Designing a minibinder for a DUF3168 domain-containing protein

How can a small helical protein cover a surface where greasy side chains lie beside acids, bases and amides? Nonpolar groups benefit from burial, while polar groups need partners to replace the water they lose. This is the problem posed by a site, made mostly of strands, on a DUF3168 domain-containing protein from Weeksellaceae. The structures here are modeled, so every effect on binding is a prediction, not a measurement.

Target sequence: MITTFELKTIVYNIVKSSNIKSIINGDVFIDNRLFDSKKSDIVIGSLQVENTVLQPSVVLINIYAPDIQSGTSYLPDSALLNNATKLLIPLVKEIYIEAKKTNLEIEYQRDYKVDGKNEHVSVIRLQTRTINN

Starting binder, 73 residues: SHPFPQRIVRLANFLDRHDRAGLARLEKLVEDFLQAEAAGDAGSRRGARRAARLRRRILRTLEAIEPEQRRHE

Co-folded model of the target and the binder:
């Protein structure tokens, strides 16, 4: 049976070993950024793992970027978010981990403004599936 | 082509999106296969023979559905 932390660690290692820090000025984390970060960061999260023989789950790659101020407005840092997303997509498009009998693939992407902050997030949502031995 | 376990999980993803009843049937088939395989690994010849039959049944299921899967991909 695979765990949520095993899934997050697989994705963390892929992202951490990439050239992502040429784009972001923060770091890659599991679950939580540093308190009150003003930097662009990546946070690896998960949803539940179901206890079936073909365990489905979700891993989220959350790309945070502080907004760009334009006059009195705050706009998403579209270049950073797009460049980070484009760098990561080919690394996680579809991966099979034989040792874990686990497949990960991109399910969809979504962007959000963070409530109460001048910050946007781009999310790459990975569908995972594991054969539960 | 993809390893057998990867083909199973890719088919499961497809069925989850397009045929939820088909997913339930695949899950049962894989569960029965894994139980038979474990029995075979523990020394049961009956378990090993059942695992071989279930593996072939899973392979036939994959081959029957993978053309349709490719049309959606």
């Amino acid at each position: 049976m695979i765990t949520t932390f095993e899934l997050k660690t697989i994705v963390y290692n892929i992202v951490k070993s990439s050239n992502i820090k040429s784009i972001i000025n923060g770091d890659v984390f599991i679950d939580n950024r540093l308190f009150d970060s003003k930097k662009s960061d990546i946070v690896i999260g998960s949803l539940q793992v179901e206890n079936t023989v073909l365990q489905p789950s979700v891993v989220l790659i959350n790309i945070y970027a502080p907004d760009i101020q334009s006059g009195t407005s705050y706009l998403p840092d579209s270049a950073l978010l797009n460049n980070a997303t484009k760098l990561l997509i080919p690394l996680v498009k579809e991966i099979y981990i034989e040792a874990k009998k686990t497949n990960l693939e991109i399910e969809y992407q979504r962007d959000y403004k963070v409530d109460g902050k001048n910050e946007h997030v781009s999310v790459i949502r990975l569908q995972t599936r594991t054969i539960n031995n | 082509s993809h390893p057998f376990p990867q083909r199973i999980v890719r088919l499961a993803n497809f069925l989850d999106r397009h045929d939820r009843a088909g997913l339930a049937r695949l899950e049962k088939l894989v569960e029965d296969f894994l139980q038979a395989e474990a029995a075979g690994d523990a020394g049961s010849r009956r378990g090993a023979r059942r695992a071989a039959r279930l593996r072939r049944r899973i392979l036939r299921t994959l081959e029957a559905i993978e053309p349709e899967q490719r049309r959606h991909e």

The binder's first helix runs along the target's strands, meeting Glu94, Tyr96, Asn103, Glu105 and Arg129. Its second helix rests on target Val53, Leu54, Ile131 and Asn133. Each step edits the binder and is compared with the parent sequence, the best design up to that point.

What happens to affinity for the target when Gln6→Phe/Asp16→Asn is introduced?

Prediction: Affinity falls sharply. Both positions lie in the first helix. Phe6 lies against target Glu94, Tyr96 and Asn103 but lacks glutamine's hydrogen bond to Asn103. Neutral Asn16 only grazes target Arg129, where aspartate makes a salt bridge. Either lost polar interaction could be responsible, and the parent sequence stands.

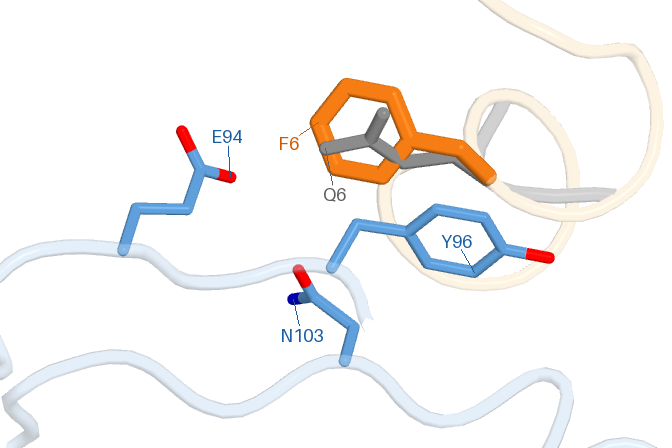
Gln6→Phe, with the old side chain in gray, the new one in orange, and target Glu94, Tyr96 and Asn103 in blue. These views use one predicted model apiece and draw its polar contacts as dashes; some don't hold up in repeat predictions, and the text doesn't count them.

Is Ala12→Asp/Asp16→Ser a gain, a loss or neutral for binding?

Prediction: A large loss. In the parent sequence, both first-helix residues engage target Arg129, Ala12 by packing and Asp16 by charge. The variant cannot be placed reliably on the target, so its contacts are unknown. Moving the acid one helical turn apparently fails to replace that arrangement.

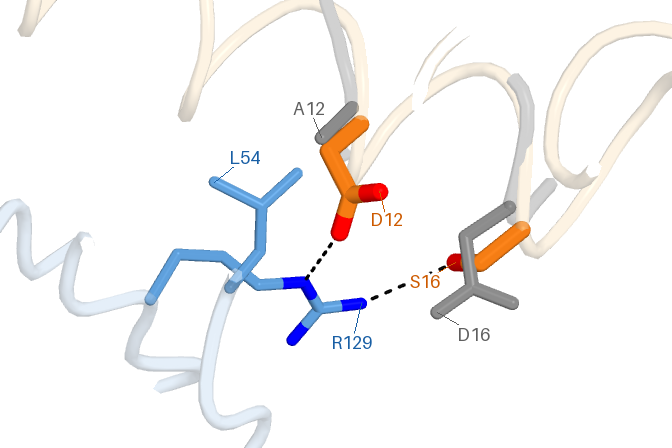
Ala12→Asp/Asp16→Ser beside target Leu54 and Arg129.

Is binding diminished in the Ala12→Met variant?

Prediction: Yes, greatly diminished. Again no dependable bound structure emerges, this time from a single edit. Alanine's methyl group sits against target Arg129, and there may be too little room for a longer side chain to settle comfortably.

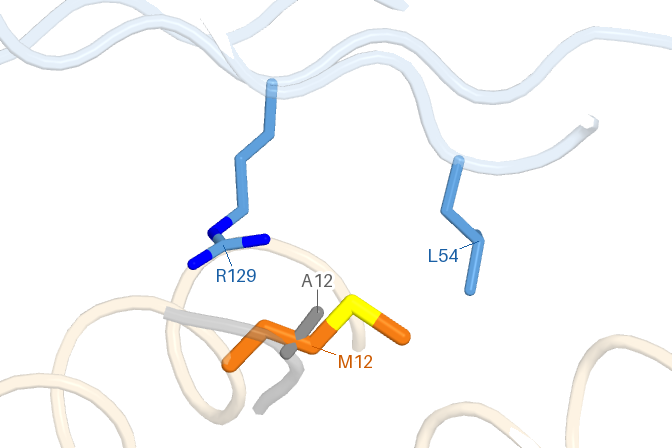
Ala12→Met near target Leu54 and Arg129.

How does Asn13→His/Val30→Leu alter recognition of the target?

Prediction: Recognition worsens. In the first helix, Asn13 touches and hydrogen-bonds to target Arg129, whereas His13 bonds to target Glu105 and leans on Gln127. In the second, Leu30 turns a glancing contact into packing with target Val53, Leu54 and Ile131. Leaving Arg129 may outweigh the added contacts, though this step cannot separate the edits.

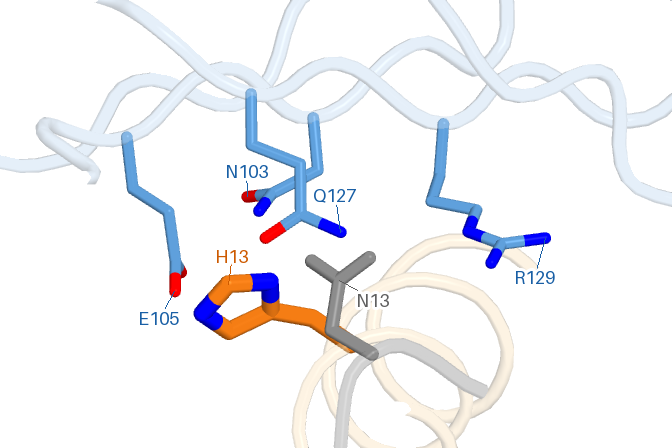
Asn13→His among target Asn103, Glu105, Gln127 and Arg129.

Does His2→Arg/Ile58→Leu enhance binding?

Prediction: Yes, it enhances binding. His2, in the binder's opening loop, has no stable partner, while positively charged Arg2 forms a salt bridge with target Glu94. Position 58, in the third helix, makes no lasting target contact either way. The bridge is a plausible cause, but it is not tested alone. Both edits enter the parent sequence.

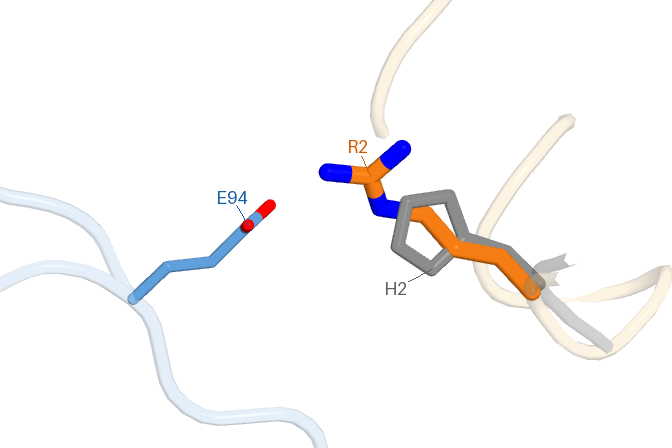
His2→Arg with target Glu94.

What happens to affinity with Gln6→Trp?

Prediction: Affinity falls steeply. Tryptophan keeps a hydrogen bond to target Asn103 and spreads over Glu94 and Tyr96, but binder Arg2 loses its bridge to Glu94. The bulky ring may crowd its neighbor away from that acid, so preserving one hydrogen bond appears insufficient.

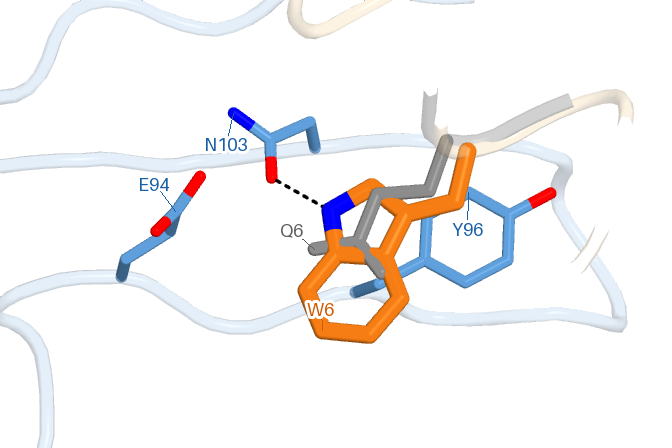
Gln6→Trp against target Glu94, Tyr96 and Asn103.

Does Leu26→Phe/Glu27→His count as gain, loss or neutral?

Prediction: Loss. On the second helix, Leu26 rests against target Leu54, which Phe26 scarcely reaches. His27 retains glutamate's contacts with target Val53 and Leu54. A flat ring may fit this patch less well than branched leucine, although removing the charge at 27 could also matter.

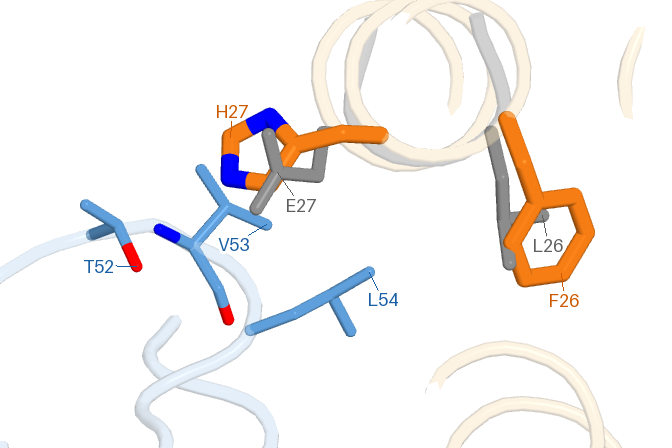
Leu26→Phe/Glu27→His beside target Thr52, Val53 and Leu54.

Is binding diminished by Ala12→Asp/Leu34→His?

Prediction: Yes, severely. In the parent sequence, Ala12 meets target Arg129 and second-helix Leu34 meets target Asn133. Both replacements are more polar, and the variant yields no trustworthy complex to inspect. The result fits a preference for a small residue at 12 without ruling out a cost from His34.

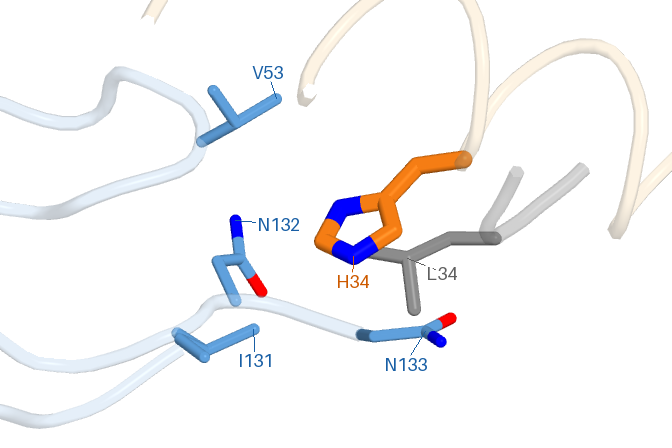
Leu34→His near target Val53, Ile131, Asn132 and Asn133.

How does Arg17→His/Gln69→Met change recognition?

Prediction: Recognition improves. In the first helix, His17 keeps arginine's hydrogen bond to target Gln127 but gives up the salt bridge to Glu105. Neither residue at third-helix position 69 holds a target contact. Elsewhere, binder Gln6 gains packing against target Asn103. These contacts do not clearly explain the improvement. Both edits are carried forward.

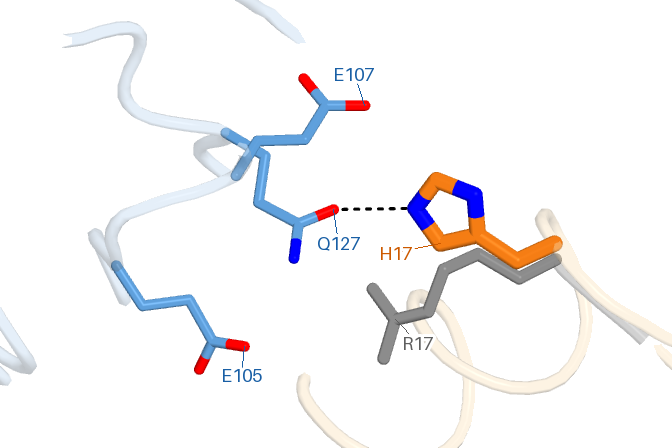
Arg17→His with target Glu105, Glu107 and Gln127.

Does the Val9→Leu variant enhance binding?

Prediction: Yes, binding is enhanced. From the first helix, Val9 contacts target Asn103, Arg129 and Ile131. Leucine, one carbon larger, keeps these and reaches Thr102 and Thr130 too, probably filling the space more completely. Binder Ile8, Arg10 and Asn13 also gain packing, which suggests a better-seated helix. Leu9 joins the parent sequence.

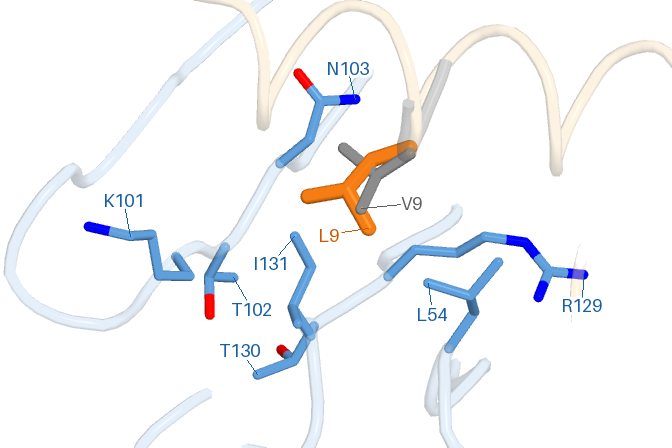
Val9→Leu among target Thr102, Asn103, Arg129, Thr130 and Ile131.

What happens to affinity when Leu9→Asn is introduced?

Prediction: Affinity falls. Asparagine hydrogen-bonds to target Asn103 and the backbone of Lys101 and Arg129, but surrenders packing with Thr102, Thr130 and Ile131. Binder Gln6 also loses its bond to Asn103. The new bonds probably cannot repay both the lost packing and the cost of stripping water from an amide.

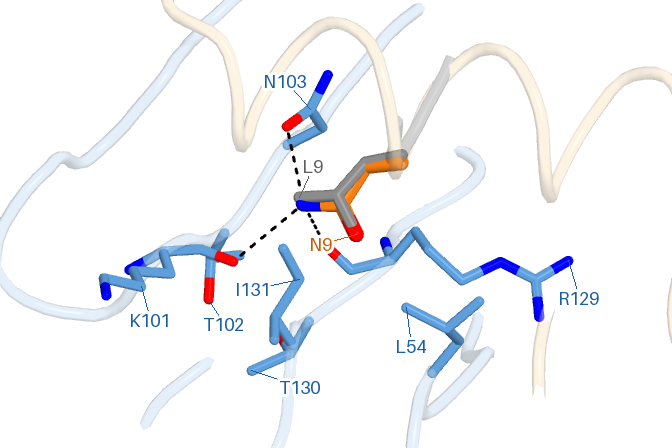
Leu9→Asn among target Lys101, Asn103, Arg129 and Ile131.

Is Gln6→Met a gain, a loss or neutral?

Prediction: A loss. In the current parent sequence, Gln6 hydrogen-bonds to target Glu94 and Asn103 while lying against Tyr96. Methionine is of similar length and touches Glu94 and Tyr96, but makes neither bond. Taken with the aromatic edits, this suggests that the position needs both a slim shape and a polar tip.

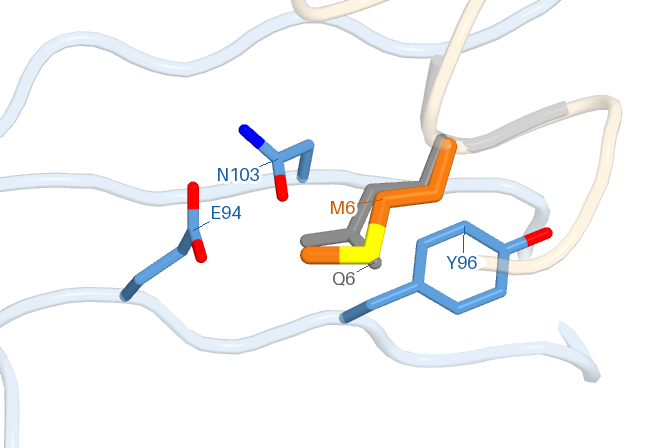
Gln6→Met beside target Glu94, Tyr96 and Asn103.

Is binding diminished in the Arg2→Tyr/Pro3→Ser variant?

Prediction: Yes, diminished. Uncharged Tyr2 merely brushes target Glu94 in place of a salt bridge, and Ser3 retains little of proline's contact with target Tyr96. Binder Gln6 also loses its bond to Glu94, and binder Arg10 its bridge to target Glu105. Either edit could loosen the opening loop.

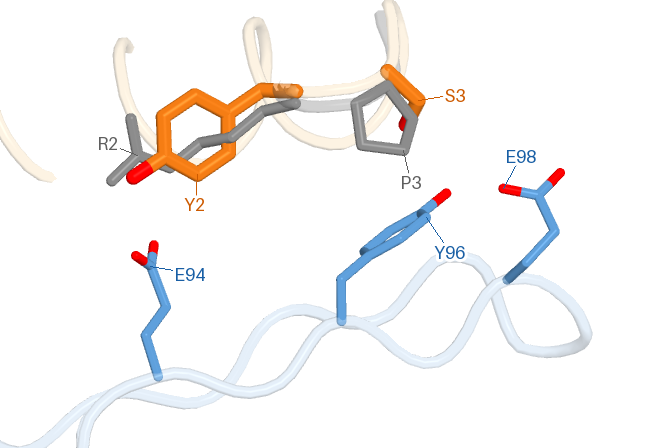
Arg2→Tyr/Pro3→Ser near target Glu94, Tyr96 and Glu98.

How does Ala12→Leu/Asp16→Lys affect recognition?

Prediction: Recognition worsens greatly. Leu12 still touches target Arg129, but reversing the charge at 16 breaks the bridge to that arginine, and Lys16 turns to target Glu107 and Gln127. Binder Ile8 and Leu9 lose some packing. Added bulk, the broken bridge or both may be to blame.

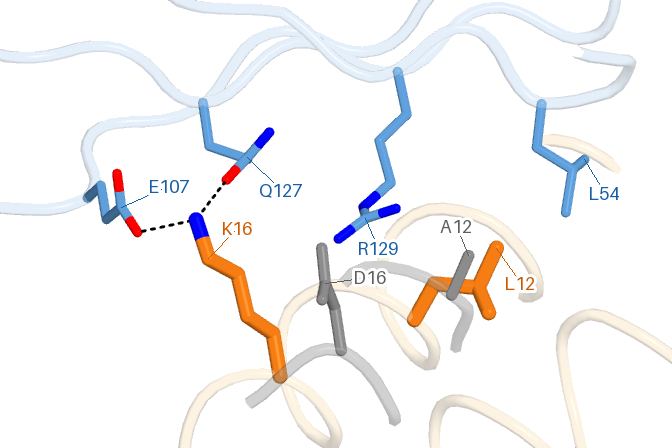
Ala12→Leu/Asp16→Lys with target Leu54, Glu107, Gln127 and Arg129.

Does His17→Arg/Leu34→Tyr enhance binding?

Prediction: No, binding is essentially unaltered. The restored Arg17 finds no steady partner, forfeiting histidine's bond to target Gln127. The larger Tyr34 keeps leucine's contacts with target Ile131 and Asn133 and adds Lys101. The effects may cancel, or both may be small. The parent sequence is retained.

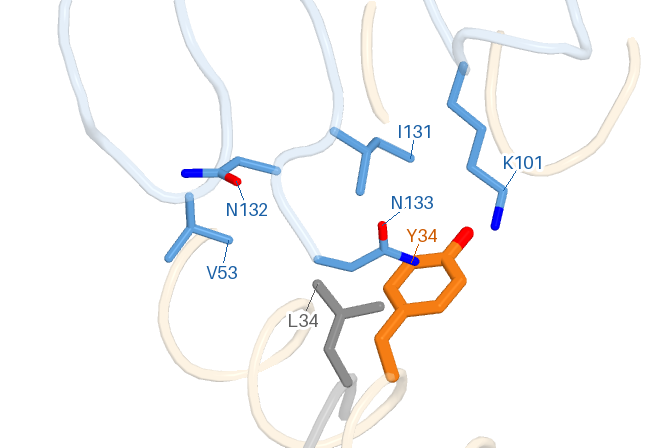
Leu34→Tyr beside target Lys101, Ile131 and Asn133.

What happens to affinity with Leu9→Gln/Glu27→His?

Prediction: Affinity falls a long way. Gln9 bonds to the backbone of target Lys101 and Arg129 but lets go of Thr102 and Thr130. His27 stays on target Val53 while trading Leu54 for Thr52. As with asparagine, an amide at 9 seems a poor substitute for hydrocarbon, though His27 may share the cost.

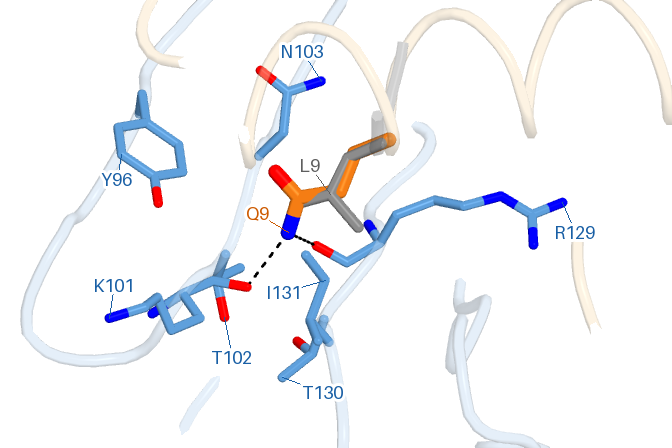
Leu9→Gln among target Lys101, Asn103, Arg129 and Ile131.

Should Arg2→Ile/Glu27→Arg be labelled gain, loss or neutral?

Prediction: Loss, and a large one. Ile2 cannot pair with target Glu94 and makes no stable contact. Arg27 touches target Val53 but no longer Leu54, which binder Ile8 also leaves. Two separate parts of the interface are disturbed, and their shares of the loss are unknown.

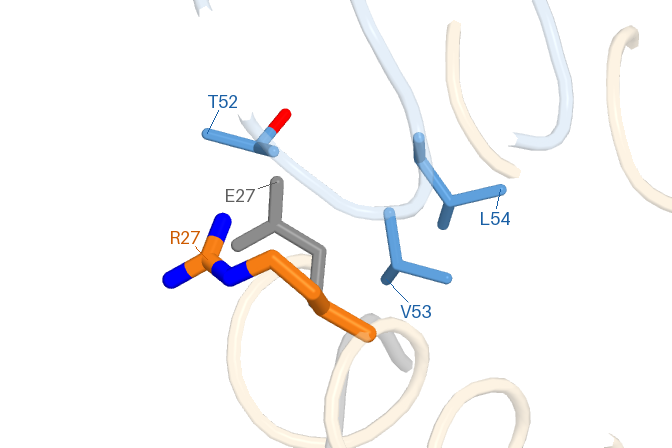
Glu27→Arg near target Thr52, Val53 and Leu54.

The best design overall carries His2→Arg/Val9→Leu/Arg17→His/Ile58→Leu/Gln69→Met. It is predicted to bind far better than the starting binder, and its interface is modeled with confidence.

Final sequence: SRPFPQRILRLANFLDHHDRAGLARLEKLVEDFLQAEAAGDAGSRRGARRAARLRRRLLRTLEAIEPEMRRHE

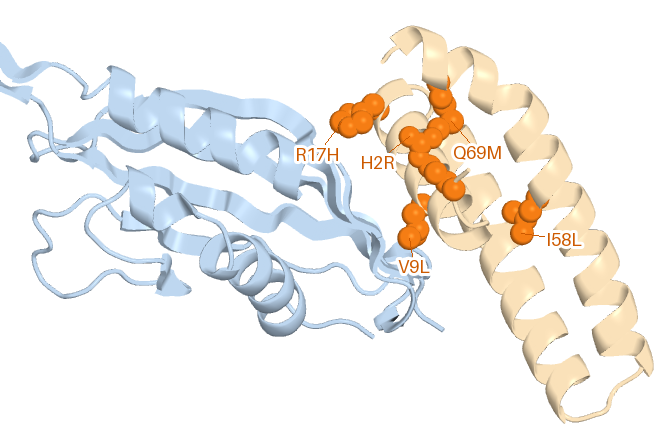
The whole final complex, with the target in pale blue, the binder in pale orange and side chains that differ from the start as orange spheres.

What does this target want from a binder? The predictions favor an interface carried mainly by the first helix. At binder position 9, nonpolar leucine suits the space around target Asn103, Arg129 and Ile131 better than valine or an amide. At 6, slender, polar glutamine serves target Glu94 and Asn103. Around target Arg129, the favored binder has a small Ala12, a hydrogen-bonding Asn13 and an acidic Asp16, though the evidence for the last two comes from paired edits.

With the same caution, the predictions favor a positive Arg2 by target Glu94, Pro3 against target Tyr96, and Leu26 and Glu27 covering target Leu54. Binder positions 17 and 34 appear to allow some variation. The predictions argue against enlarging residue 12, removing the acid at 16, putting rings or methionine at 6, and making 9 polar, even when such edits add contacts or hydrogen bonds.